Client: What are the target and the starting design?

Consultant: The target is TusC, a sulfurtransferase complex subunit from Gammaproteobacteria: MATIAVILTNPPYGNTNASEGVEFALASTNYGHECSVFFVGTGVLQLMANQQPATQKHHAKQLKVMPFYDIEDCYACAASLLKHNISVDTVPIDIHPLTPDELRATLATFDHTVTF

The starting binder is an antibody Fv: VH: DVQLQESGPSLVKPSQTLSLTCSVTGDSVTSGIWSWIRKFPGNRLEYMGYVNRAGETYYNPSLKSRISITRDTSKNQYYLDLNSVTTEDTATYYCANRRLIYWGQGTLVTVSA VL: DIVLTQSPATLSVTPGNSVSLSCRASQSVNTHLHWYQQKSHESPRLLIKYAETRISGIPSRFRGRGRGTRFRLSINSVETEDFGMYFCQQKRRNDWTFGGGTKLEIK

Structures and outcomes here are all computed from models of the interface, not measured. Numbering runs sequentially along each chain. H: and L: mark the binder's heavy and light chains, and unprefixed residues are the target's.

Client: How does it sit?

Consultant: On a largely acidic surface. H:R53, H:R98 and H:R99 form salt bridges with D70, E34 and D73 respectively, while framework residues L:K49 and L:R67 pair with D94 and E102. L:H32 and L:Y50 rest against Y75.

Client: What does H:N52V/H:R99H/L:N30K do?

Consultant: Predicted affinity decreases, and the variant has no reliable placement. In the baseline, H:N52 in CDR-H2 hydrogen-bonds to the G32 backbone, H:R99 in CDR-H3 pairs with D73, and L:N30 in CDR-L1 grazes A105 and T106. Valine lacks a polar side chain and histidine is mostly neutral, but no swap can be singled out.

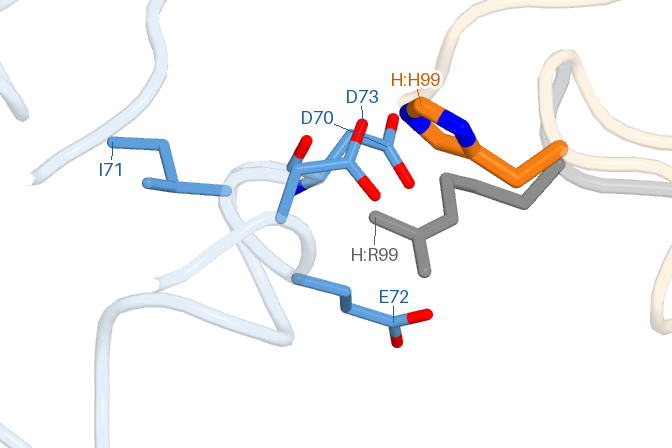
H:R99H near D70, E72 and D73, laid onto the earlier pose, with the old side chain gray, the new orange and target residues blue. Throughout, dashed lines are the polar contacts of just the one model drawn; the text follows the consensus of the predictions, so the two can differ.

Client: And H:R99K alone?

Consultant: It is a poorer predicted binder, with an uncertain pose. Lysine keeps the charge, so the D73 bridge may depend here on arginine's reach and broad hydrogen-bonding tip.

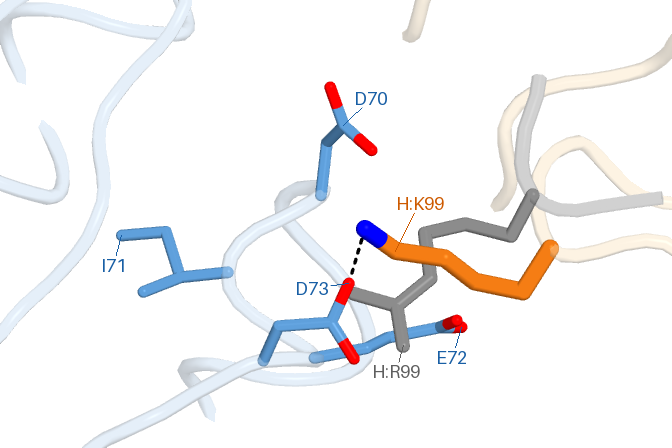
H:R99K near D70, E72 and D73.

Client: What about H:R99N?

Consultant: It comes out behind in the prediction and finds no clear docking position. Short, neutral asparagine cannot reproduce the salt bridge to D73, which plausibly explains the loss.

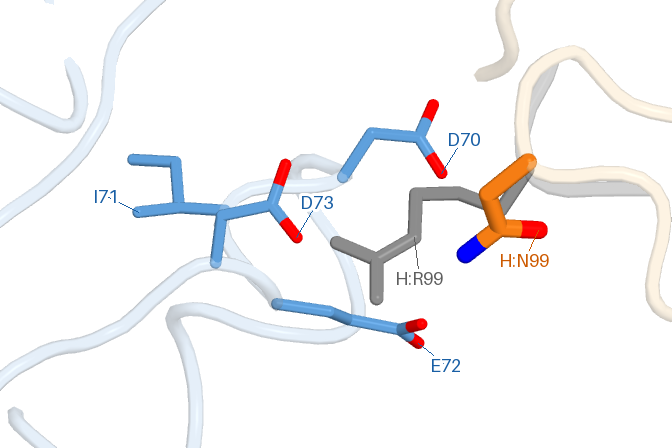
H:R99N near D70, E72 and D73, laid onto the earlier pose.

Client: How does H:R98T fare?

Consultant: Predicted affinity is lower, and the pose is unsettled. This CDR-H3 arginine pairs with E34, and threonine offers neither its charge nor its length.

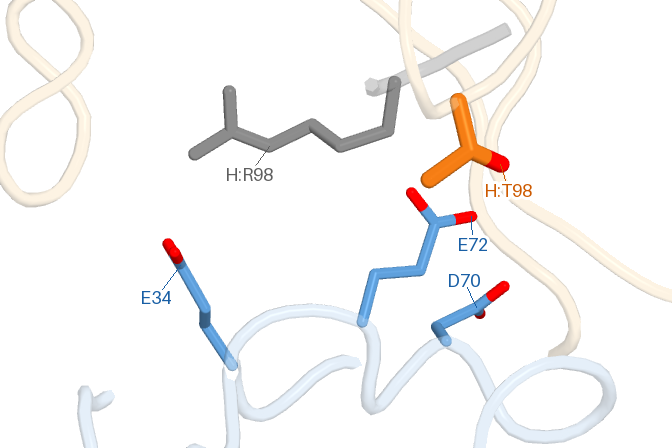
H:R98T near E34, D70 and E72.

Client: And L:H32F?

Consultant: This is a better predicted binder and becomes the baseline. The CDR-L1 histidine lies against Y75 and hydrogen-bonds to T106, whereas phenylalanine packs against both. Nonpolar contact apparently more than repays the lost bond.

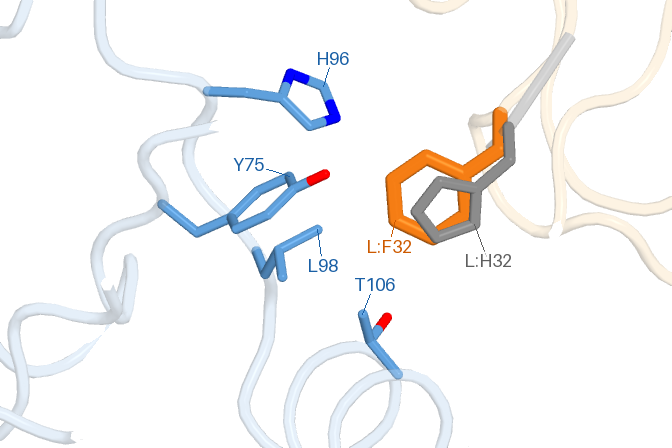
L:H32F among Y75, H96, L98 and T106.

Client: What happens with H:R98N?

Consultant: Predicted affinity decreases sharply, leaving no trustworthy pose. Like threonine, asparagine cannot form the E34 salt bridge, suggesting that a small polar group is no substitute for arginine.

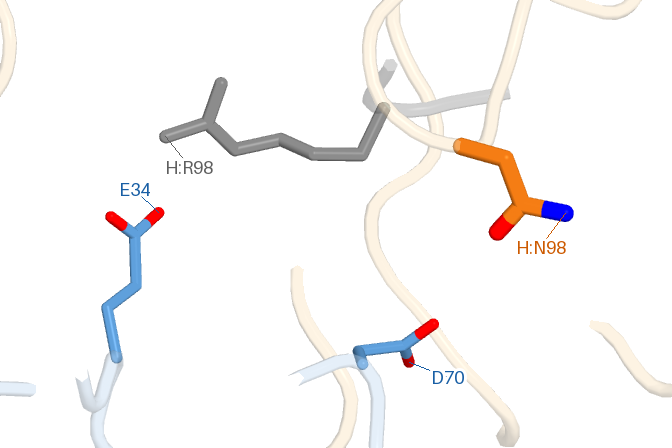
H:R98N near E34 and D70, laid onto the earlier pose.

Client: And L:R93W?

Consultant: It is a far poorer predicted binder, with no dependable placement. This CDR-L3 arginine has no consistent partner on the target, so lost contacts don't explain the result. Tryptophan may simply be too bulky.

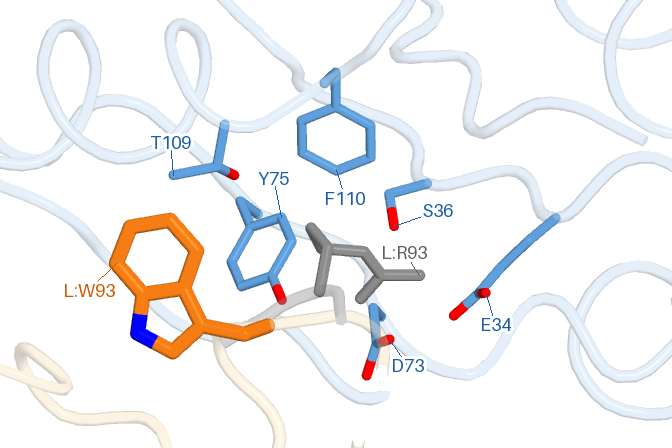
L:R93W near E34, S36, T109 and F110.

Client: What about H:Y50R/H:R99K/H:L100P/L:F32P?

Consultant: Predicted affinity increases, making this the baseline. In CDR-H2, H:Y50 touches M1 and hydrogen-bonds to E34; its replacement makes a salt bridge to E34, and H:R98 switches from E34 to E72.

H:K99 only brushes E72 and D73, giving up arginine's bridges to them and its bond to the D70 backbone. L:P32 skims D73 and Y75 in place of phenylalanine's packing, and neither H:L100 nor H:P100 in CDR-H3 holds a contact. The new charge pairing may offset these losses, but the gain belongs to the whole set, which includes a swap predicted to hurt on its own.

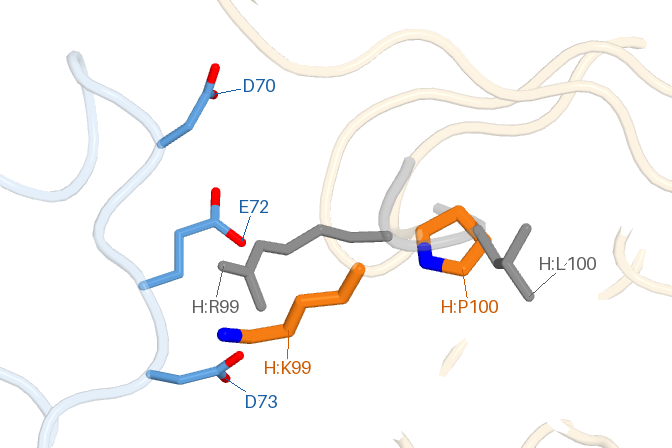
H:R99K and H:L100P near D70, E72 and D73.

Client: How does L:K91G do?

Consultant: It is computed to be unfavorable. The CDR-L3 lysine forms a salt bridge with D73, while glycine makes no lasting contact and may also loosen the loop.

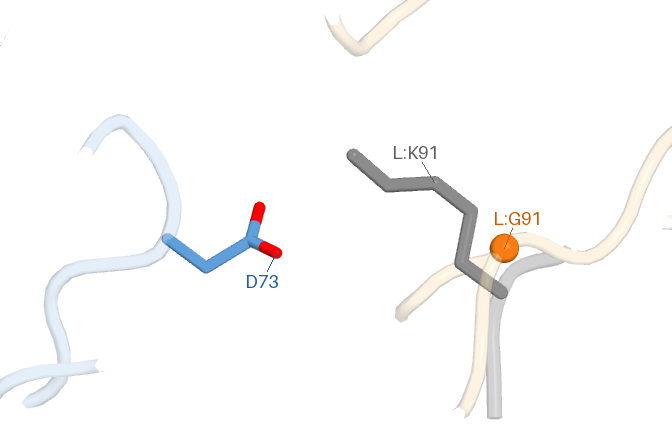
L:K91G beside D73.

Client: And H:R98W?

Consultant: This comes out behind in the prediction. Arginine lies along E72 and pairs with its charge, but tryptophan hardly reaches it. Size without charge seems insufficient, even with L:R67 gaining packing against E102.

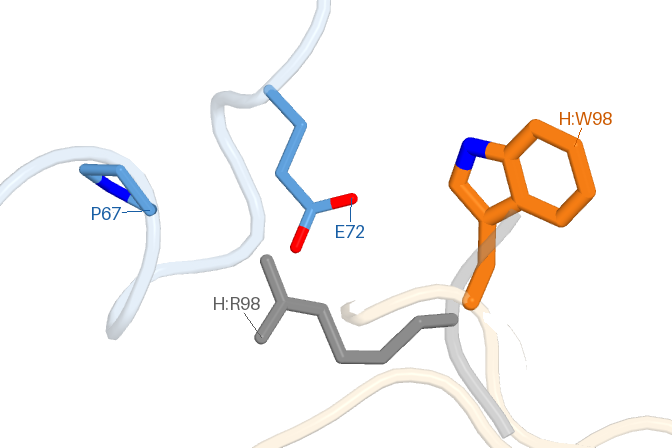
H:R98W near P67 and E72.

Client: What does L:N30Y do?

Consultant: Predicted affinity is essentially unchanged, so the baseline stays. Asparagine grazes E102, A105 and T106, and tyrosine packs against E102 and A105. The ring fits beside this helix, but extra contact brings no clear benefit.

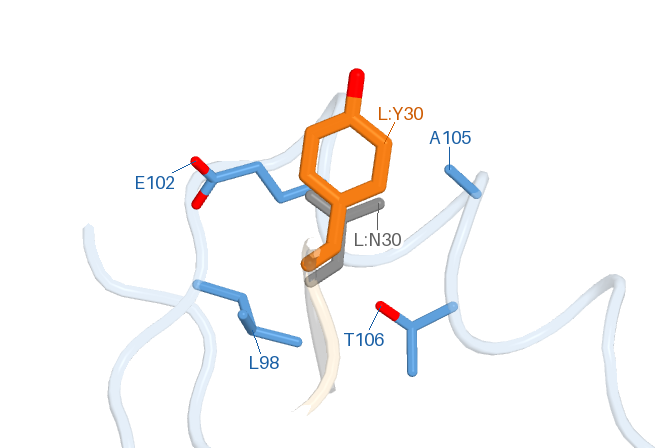
L:N30Y near L98, E102, A105 and T106.

Client: And H:I33S/H:R50Y/L:R93I?

Consultant: The combination is computed to be favorable and is carried forward. In CDR-H1, H:S33 hydrogen-bonds to D70, which isoleucine only packed against. H:Y50 replaces the E34 salt bridge with a hydrogen bond and packing, and H:R98 regains its E34 bridge. L:R93, which in the preceding baseline contacts T109 and pairs with D111, gives way to an isoleucine nestled against T3, E34 and F110.

A polar group beside aspartate and a hydrophobe beside phenylalanine both make chemical sense, though neither is tested alone. The gain comes despite L:Y50 and L:K91 losing their bonds to D73.

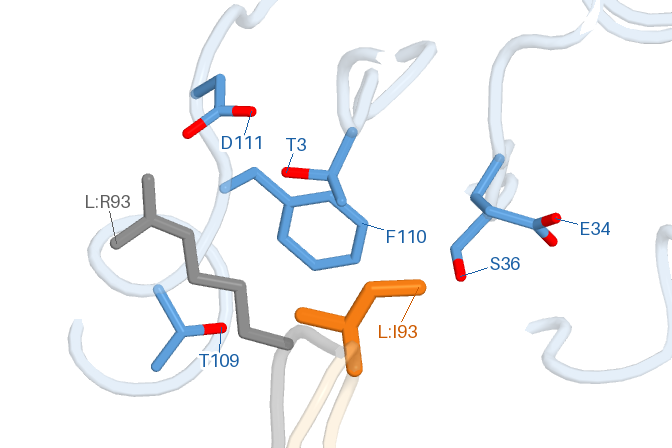
L:R93I among T3, E34, F110 and D111.

Client: What about H:K99R/H:P100L/L:P32H?

Consultant: Predicted affinity stays about level, and the baseline is kept. H:R99 adds bridges to E72 and D73 where lysine only packs on E72, and H:L100, like proline, has no stable contact. L:H32 packs on Y75 and bonds to T106, replacing proline's light touch. Meanwhile H:R98 loses its hold on D70, so gains and losses may cancel.

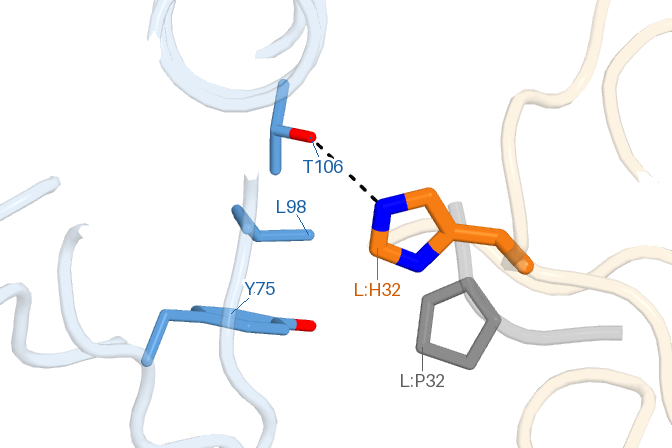
L:P32H near Y75, L98 and T106, with the old binder laid onto the new pose.

Client: And H:Y50H?

Consultant: Predicted affinity is higher, and this becomes the baseline. Histidine keeps tyrosine's hydrogen bond to E34 without the packing. Around it, the H:R53 backbone bonds to D70, H:K99 bonds to the E72 backbone, and H:R98 settles against E72. H:S33 and H:R98 lose their bonds to D70, and H:R98 its E34 bridge. The smaller ring may let the loops seat better.

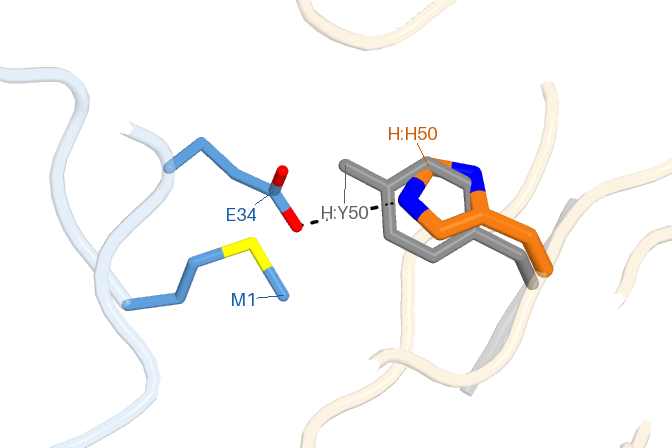
H:Y50H near M1 and E34.

Client: How does H:R53P/H:Y58R/L:K49I fare?

Consultant: It comes out far behind in the prediction, without a credible pose. In CDR-H2, H:R53 bonds to T29, N30 and D70 and leans on Y69, while H:Y58 just grazes M1. Proline has neither a polar side chain nor a backbone NH, and isoleucine cannot replace the L:K49 bridge to D94. Either loss could matter, but the swaps aren't separated.

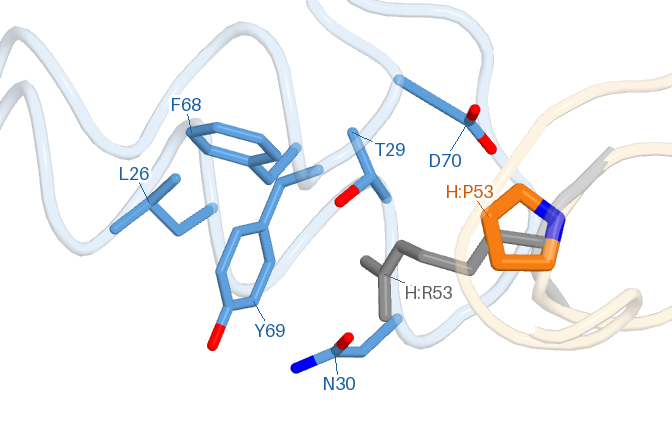
H:R53P near T29, N30, Y69 and D70, laid onto the earlier pose.

Client: And H:G32E/L:T31F/L:P32V/L:Y50F?

Consultant: Predicted affinity is much lower, and the placement is unresolved. H:G32 in CDR-H1 lies close to D70, which could repel a glutamate. In CDR-L1, L:T31 brushes Y75 and H96, and L:P32 packs against those and D73, so different shapes may fit poorly. L:Y50 in CDR-L2 bonds to D73 through a hydroxyl that phenylalanine lacks. Any of these may contribute.

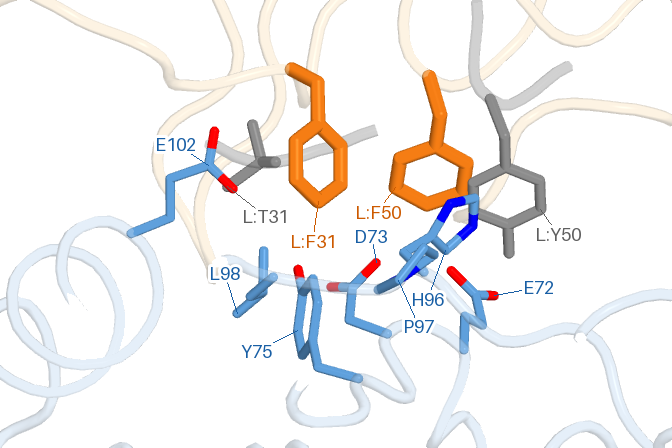
L:Y50F and L:T31F near D73, Y75, H96 and E102.

Client: Which design is best overall?

Consultant: The one carrying H:I33S/H:Y50H/H:R99K/H:L100P/L:H32P/L:R93I, a far better predicted binder than the start, with a confidently modelled interface: VH: DVQLQESGPSLVKPSQTLSLTCSVTGDSVTSGSWSWIRKFPGNRLEYMGHVNRAGETYYNPSLKSRISITRDTSKNQYYLDLNSVTTEDTATYYCANRKPIYWGQGTLVTVSA VL: DIVLTQSPATLSVTPGNSVSLSCRASQSVNTPLHWYQQKSHESPRLLIKYAETRISGIPSRFRGRGRGTRFRLSINSVETEDFGMYFCQQKRINDWTFGGGTKLEIK

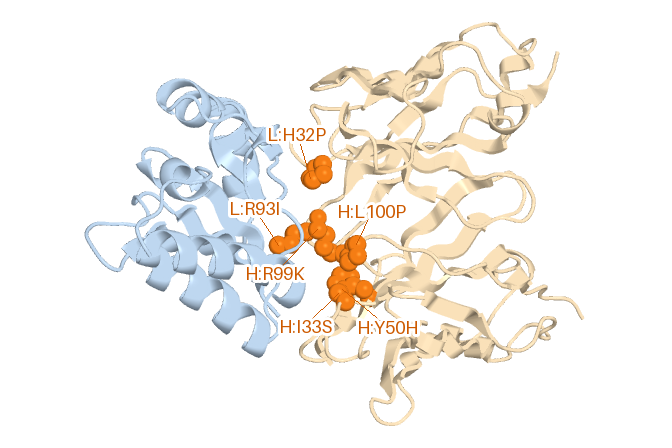
The final complex, with the target pale blue, the binder pale orange and changed side chains as orange spheres.

Client: So what does this target want from a binder?

Consultant: The predictions favor long, positive side chains facing its acids. H:R98 and L:K91 at E72 and D73 have support from single swaps. In the final model, H:K99 and L:K49 also pair with D94, and L:R67 with E102.

They favor hydrogen bonding from H:H50 and H:N52 to E34, from H:R53 to T29 and N30, and from L:Y50 to D73, though only H:H50 is tested alone. Nonpolar packing appears to suit L:P32 against Y75 and H96, and L:I93 against T3 and F110.

They disfavor neutral replacements for H:R98, H:R99 or L:K91, and tryptophan in place of L:R93. Context matters too: H:R99K is computed to be unfavorable alone, yet is part of the best predicted design.